Minibinder variants against the EIF1AD S1-like domain

The target is the S1-like domain of the probable RNA-binding protein EIF1AD from Caenorhabditis elegans.

Target sequence: TKKRYITNKVGSEFYELVDEDIIAQVRQSRGNNLHEVLDQNGDSYVVSMPTKFRKSVWLRRDQFVVVRPITEGDKVKGEIEYILD

Starting binder: SDLGRLQQTTKLDKHVLRKIREAIGKGGVEKAKRMLDFFYTLLDFINERIAELAEELKNAPEEDKEYLEKLRKAARNLAEKVEEAKRKIEEMEQ

Every structure and binding outcome here is a computed prediction, and nothing has been measured.

1. The edit K19M replaces a helix 1 lysine that hydrogen-bonds to the backbone of target D19 and D21. Predicted association is disfavored relative to the starting binder, which remains the incumbent. M19 rests against target I23, the pose shifts, and binder H15 loses its hydrogen bond to the target D21 backbone. Methionine has no side-chain donor, and its nonpolar contact probably cannot repay the lost bonds to this acidic loop.

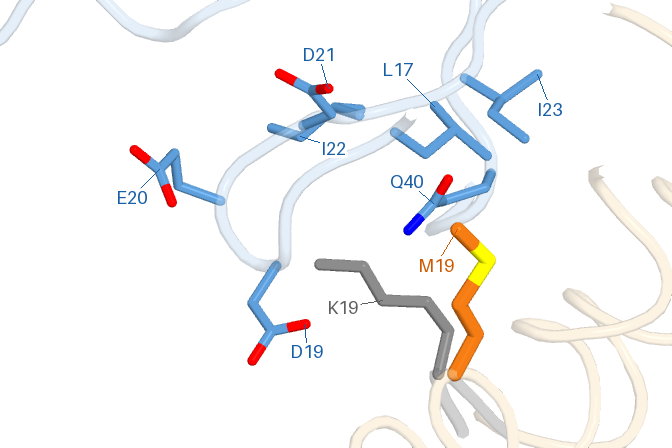
K19M, with the old side chain in gray, the new one in orange and target residues, including D19, D21 and I23, in blue. Throughout, dashed lines are the polar contacts of just the one model drawn; only those that persist from model to model count as bonds in the text.

2. This mutant pairs R18Q with E56K. Binder R18 forms a salt bridge with target D19, while E56 in helix 2 has no steady partner. The mutant is expected to bind about as avidly as the incumbent and is not kept. Q18 hydrogen-bonds to target D19, K56 stays free, and a shifted pose pairs binder R5 with target E13. These polar contacts may offset the lost bridge.

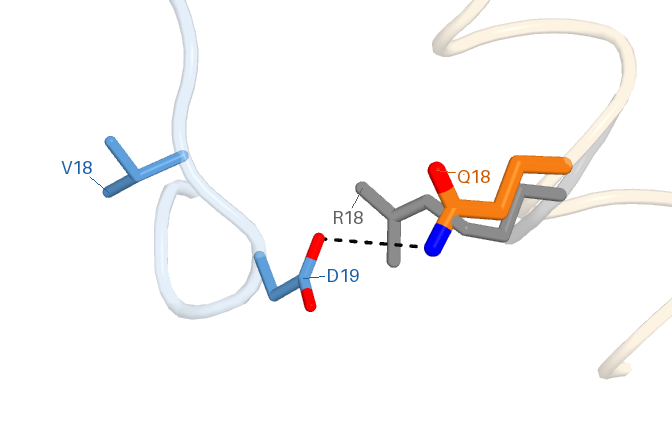
R18Q beside target V18 and D19.

3. F38S removes a helix 2 ring that lies against target I23, A24, D39, Q40 and F64. In the model, it renders the binder far less potent at binding, and F38 stays. The mutant cannot be placed reliably on the target. Serine is probably too small and polar to cover the nonpolar strand residues of this patch.

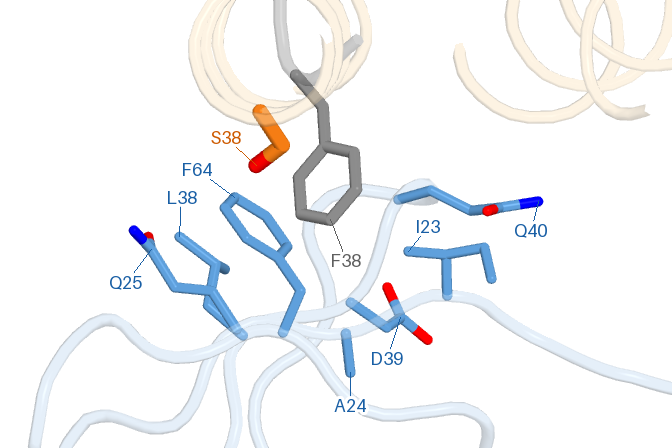
F38S with target residues including I23, A24, Q40 and F64.

4. L12M and M35N come together. Binder L12 in helix 1 only grazes target L17 and I23, and M35 in helix 2 leans on target Q40. From what the model says, the pair likely enhances binding, and this mutant becomes the incumbent. In a shifted pose, M12 meets target Y15, L17 and Y82, while N35 hydrogen-bonds to the backbone of target D39 and Q40. Methionine's longer, flexible chain may reach surface that leucine misses, and the amide suits exposed backbone, but neither edit can be credited alone.

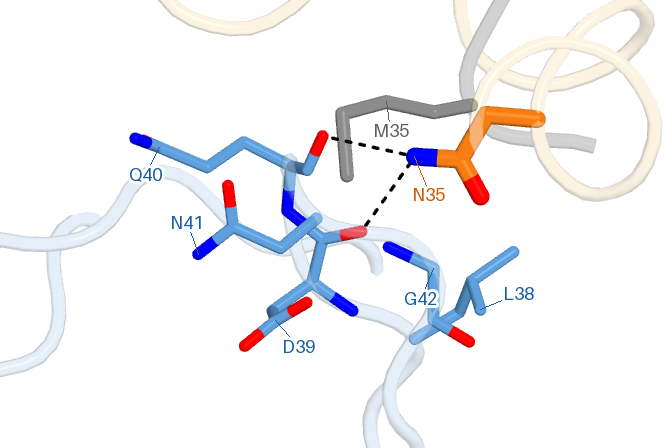
M35N near target D39, Q40 and N41, with the old binder laid onto the new pose.

5. The edits are M12L, F38V and R49E. Binder M12 touches target Y15, L17 and Y82, F38 covers the patch around target I23 and F64, and R49 brushes target D85. The model expects binding to fall sharply, so the incumbent stands. No dependable pose emerges. Shrinking F38 is a plausible cause, given F38S, though reversing L12M or placing a negative charge near target D85 could also contribute.

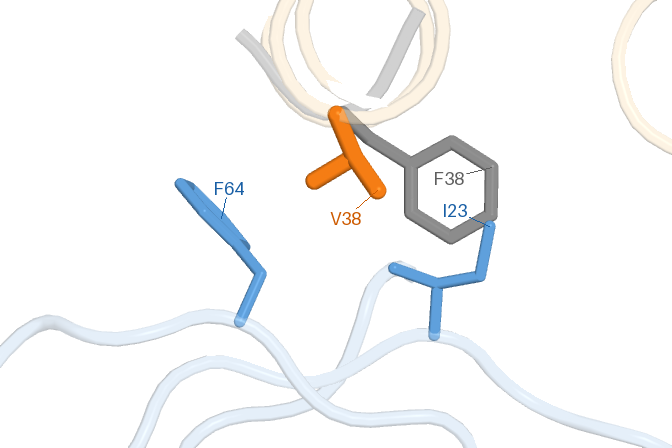
F38V with target I23 and F64, the old binder overlaid on the new pose.

6. T9W and K11H alter two helix 1 residues that lack steady target contacts in the incumbent. The change is predicted to hurt binding badly and is dropped. W9 reaches target L84 and H11 reaches target F14, but the pose moves: binder M12 loses target Y15 and Y82, and binder V16 loses target I23. The new rings may gain their contacts by displacing helix 1 from a better position.

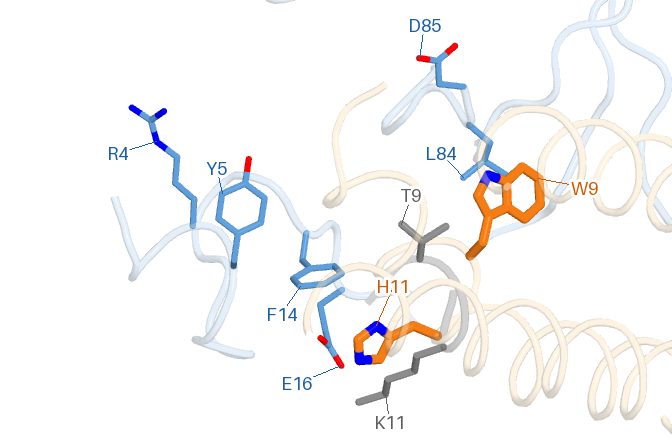
T9W and K11H with target residues including F14 and L84.

7. L42K puts a charge in helix 2 where leucine sits against target F64. Computed association is strongly disfavored relative to the incumbent, and L42 is retained. The model finds no convincing placement for this mutant. A likely reason is the cost of stripping water from a charged amine at a hydrophobic contact.

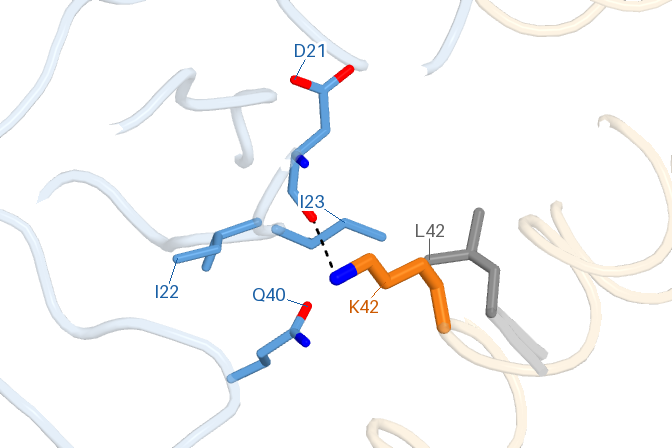
L42K with target D21, I22, I23 and Q40, the old binder laid onto the new pose.

8. This mutant combines T9A, R34N and E56K. Binder R34 skims target L38 and G42, while the other two positions have no steady partners. It is expected to bind slightly more avidly than the incumbent, and all three edits carry forward. A9 lightly touches target Y82, N34 and K56 make no lasting contact, and binder F45 trades target D85 for F64. A small residue at position 9 may let helix 1 settle more easily, but the contacts do not single out a cause.

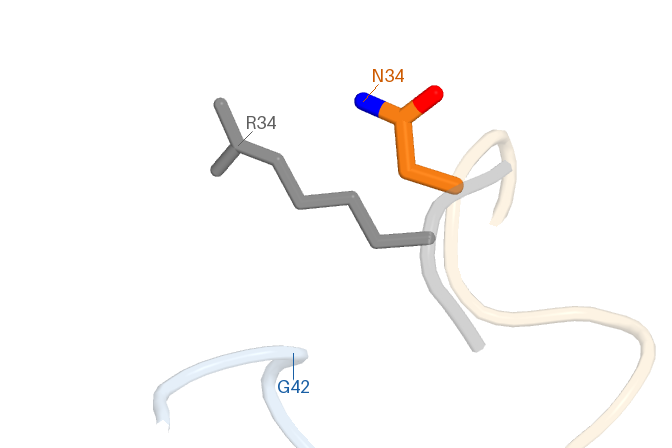
R34N beside target G42.

9. F45W enlarges a helix 2 ring that contacts target F64 and L84. The edit is predicted to render the binder far less potent at binding and is discarded. No trustworthy pose is available to inspect. Since tryptophan keeps the aromatic character, its bulk is the likelier problem, suggesting limited room beside target F64.

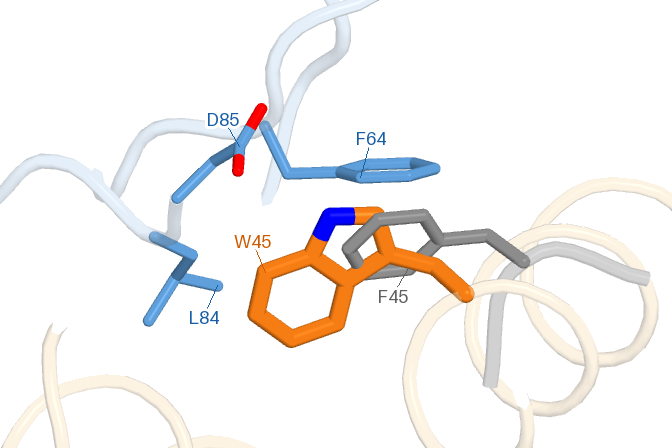
F45W with target F64, L84 and D85.

10. N35H and F45H both fall in helix 2. Binder N35 hydrogen-bonds to the backbone of target D39 and Q40, and F45 lies against target F64 and L84. By the model's account, the pair likely enhances binding slightly, making this the new incumbent. H35 contacts target Q40 and hydrogen-bonds to target N41, while H45 keeps target F64. The pose shifts, and binder Q8 gains a hydrogen bond to the target Y15 backbone. Compact polar rings may suit both sites, though their contributions are not separated.

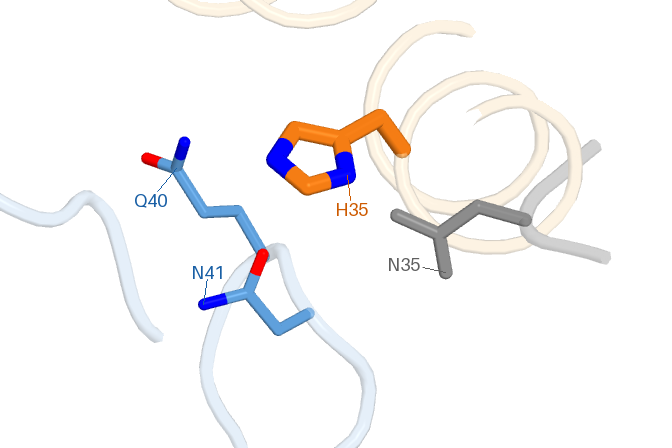
N35H beside target Q40 and N41, with the old binder overlaid on the new pose.

11. Q7A and H15N shorten two helix 1 side chains. Binder Q7 touches target F14, while H15 nestles among target L17, D19 and I23 and hydrogen-bonds to the D21 backbone. The model expects binding to fall steeply, and neither edit is kept. The binder's placement becomes uncertain. Asparagine may be unable to match histidine's combination of packing and hydrogen bonding, but the loss of Q7 could matter too.

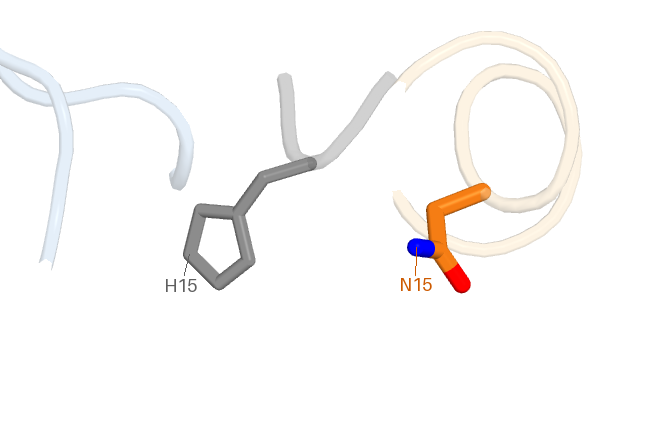
H15N, with the old binder laid onto the new pose and no target residue near enough to draw.

12. The edits are M12I and H35N. Binder M12 now lies among target L17, I23, V66, Y82 and L84, and H35 engages target Q40 and N41. The change severely hurts predicted binding, so the incumbent stays. There is no reliable pose. Because N35 was accommodated in earlier incumbents, suspicion leans toward isoleucine, whose shorter, branched chain may fit this hydrophobic cluster poorly, although the edit is not tested alone.

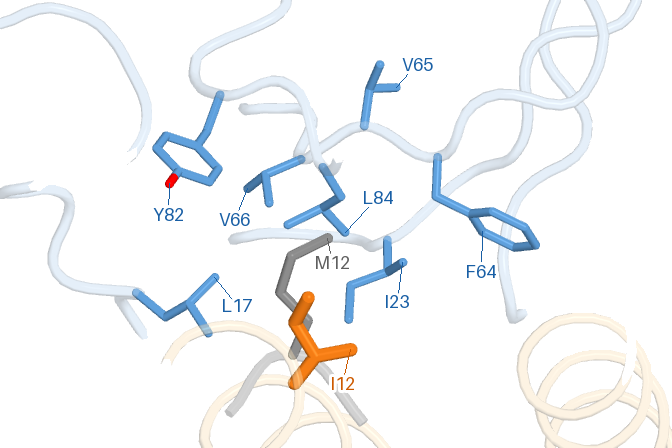
M12I among target residues including L17, I23, V66, Y82 and L84.

13. Y67R changes a helix 3 tyrosine that only grazes target V10. Modelled association is heavily disfavored relative to the incumbent, and Y67 remains. The model cannot settle on a bound arrangement. So faint an original contact does not explain so large an effect.

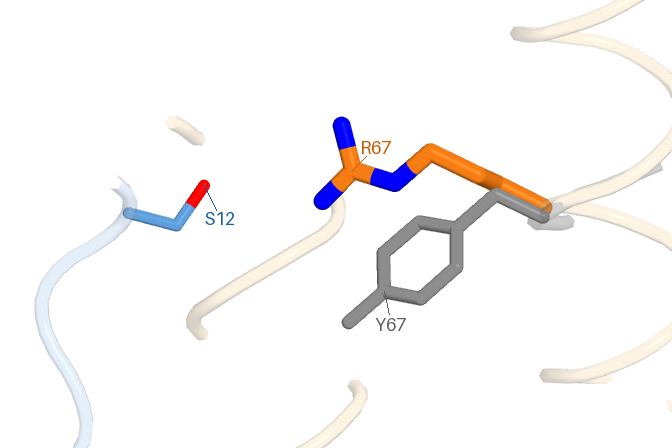
Y67R with target S12, the old binder overlaid on the new pose.

14. V82G removes a side chain in binder helix 3 that has no steady target contact. The mutant is expected to bind more avidly than the incumbent and replaces it. G82 makes no contact either, but binder M12 gains target F64, binder H15 presses against target D21, and binder N34 hydrogen-bonds to target N41. The effect appears indirect, perhaps a small adjustment between helices. Glycine usually destabilizes helices, so this is a poor basis for a general rule.

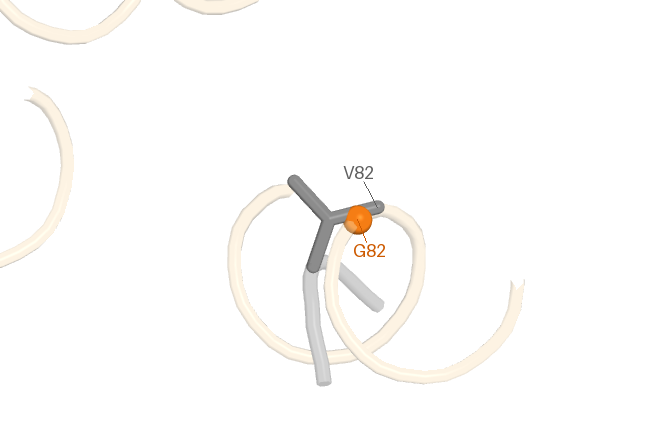
V82G in the binder, with no target residue near enough to draw.

15. G4F, E63W and Y67T change one position in helix 1 and two in helix 3, none in steady contact with the target. As modelled, they render the binder neither more nor less potent at binding and are not carried forward. F4 lies against target E13 and F14, while W63 and T67 stay free. Binder Q8 loses its packing with target Y15, and binder N34 its hydrogen bond to target N41, so gains and losses may cancel. Tyrosine appears dispensable at position 67 in this background.

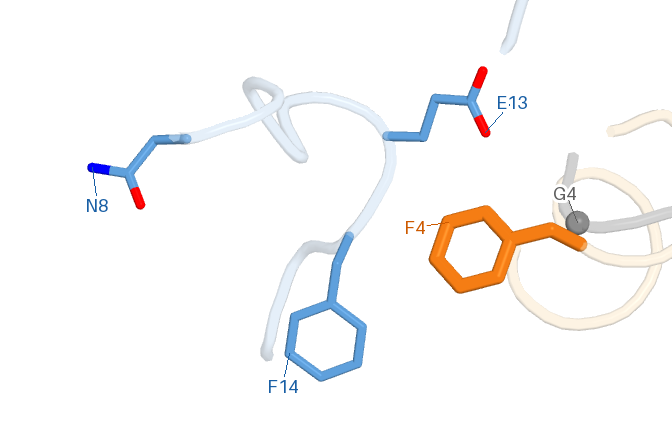
G4F with target N8, E13 and F14.

16. H35A removes the ring that contacts target Q40 and hydrogen-bonds to target N41. The model expects binding to hold, and the incumbent keeps H35. The backbone of A35 hydrogen-bonds to that of target Q40, while binder N34 loses its bond to target N41. A small residue may let the main chains meet, making up for the missing ring.

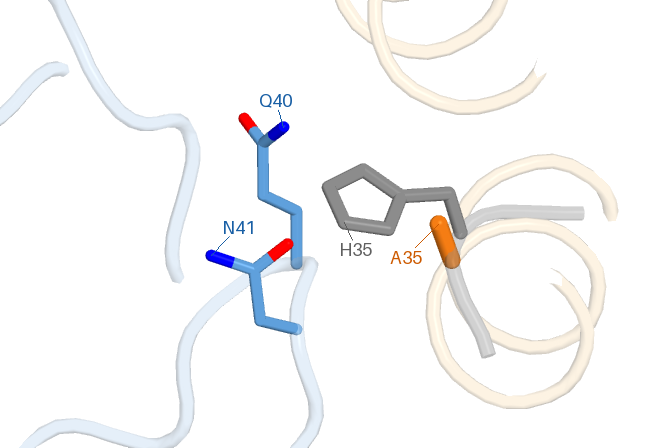
H35A beside target Q40 and N41.

17. L3H and G4N sit near the binder's N-terminus, where neither original residue has a steady partner. The change is predicted to be about neutral for binding and is set aside. H3 brushes target V10, N4 meets target F14, and binder R5 forms a salt bridge with target D85. These peripheral contacts are probably too exposed or mobile to add much.

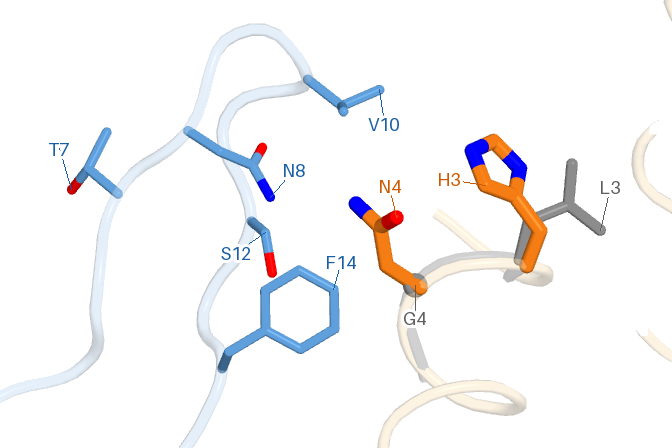
L3H and G4N with target residues including V10 and F14.

18. This mutant carries K11N and H35N. Binder K11 lightly touches target F14 and L17, and H35 engages target Q40 and N41. Predicted association is on par with the incumbent, which stays. N11 rests on target F14 and N35 hydrogen-bonds to target Q40 and N41, while binder M12 loses target F64. The loop seems to accept several bonding arrangements, which adds to the suspicion of M12I in mutant 12.

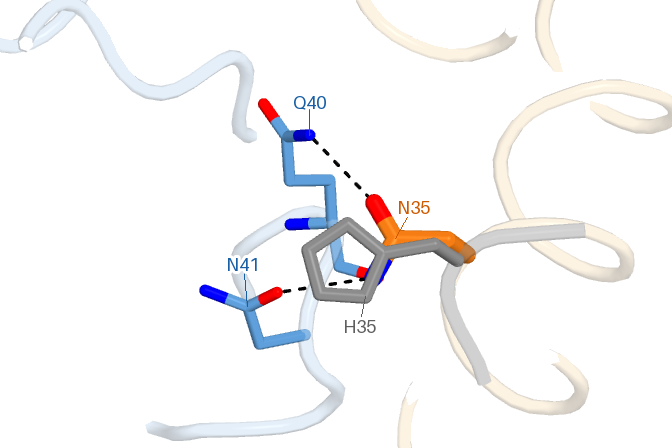
H35N beside target Q40 and N41.

19. D2T and L3Q replace two N-terminal binder residues without steady target contacts. The mutant is expected to bind about as avidly as the incumbent and is not adopted. Neither new side chain finds a partner. Binder S1 gains a hydrogen bond to target E13, and binder M12 loses target F64. This tip of helix 1 probably contributes little.

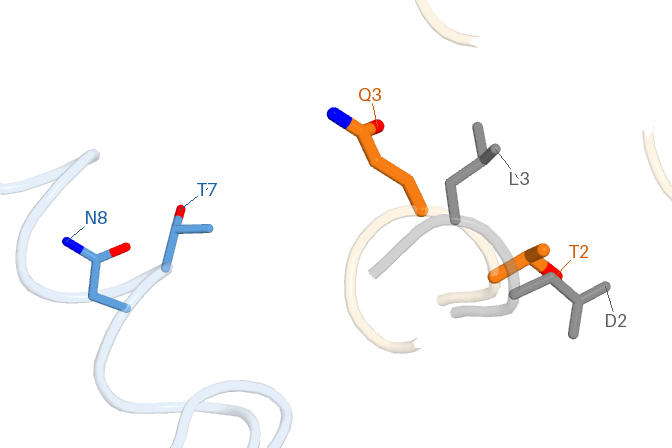
D2T and L3Q with target T7 and N8.

The best design overall is mutant 14, which differs from the start by T9A, L12M, R34N, M35H, F45H, E56K and V82G. Its predicted binding is far better than that of the starting binder, and its interface is modelled with confidence.

Final binder: SDLGRLQQATKMDKHVLRKIREAIGKGGVEKAKNHLDFFYTLLDHINERIAELAEKLKNAPEEDKEYLEKLRKAARNLAEKGEEAKRKIEEMEQ

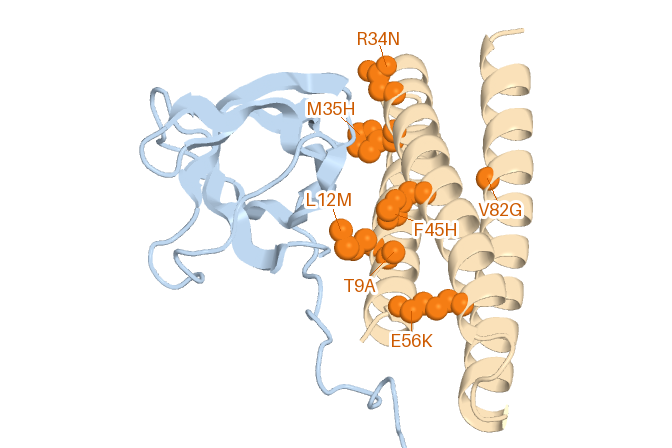
The whole final complex, with the target in pale blue, the binder in pale orange and side chains that differ from the start as orange spheres.

Against this target, the predictions favor a hydrophobic center supplied by binder helices 1 and 2. Position 38 suits a large nonpolar ring such as phenylalanine, covering target I23, A24 and F64. Position 42 suits leucine against target F64, and position 45 a single ring, histidine or phenylalanine, beside the same residue. At position 12, flexible methionine reaches target I23, F64, V66, Y82 and L84, though all its support comes from combined edits. The same caveat applies to a small residue at position 9, next to target L84.

Around that center, the predictions favor polar partners for the target's loops. Binder K19 and probably H15 suit the acidic loop at target D19 and D21, joined by a hydrogen-bond donor at position 18, while binder Q8 bonds to the target Y15 backbone. Binder positions 34 and 35 meet the loop at target Q40 and N41, where histidine, asparagine and alanine at 35 fare about equally.

The predictions disfavor shrinking binder F38, putting lysine at 42 or tryptophan at 45, swapping K19 for methionine, and adding rings at 9 and 11 together. Extra contacts at the binder's N-terminus bring no clear predicted gain. In helix 3, glycine is favored at 82 and arginine disfavored at 67, for reasons their direct contacts do not reveal.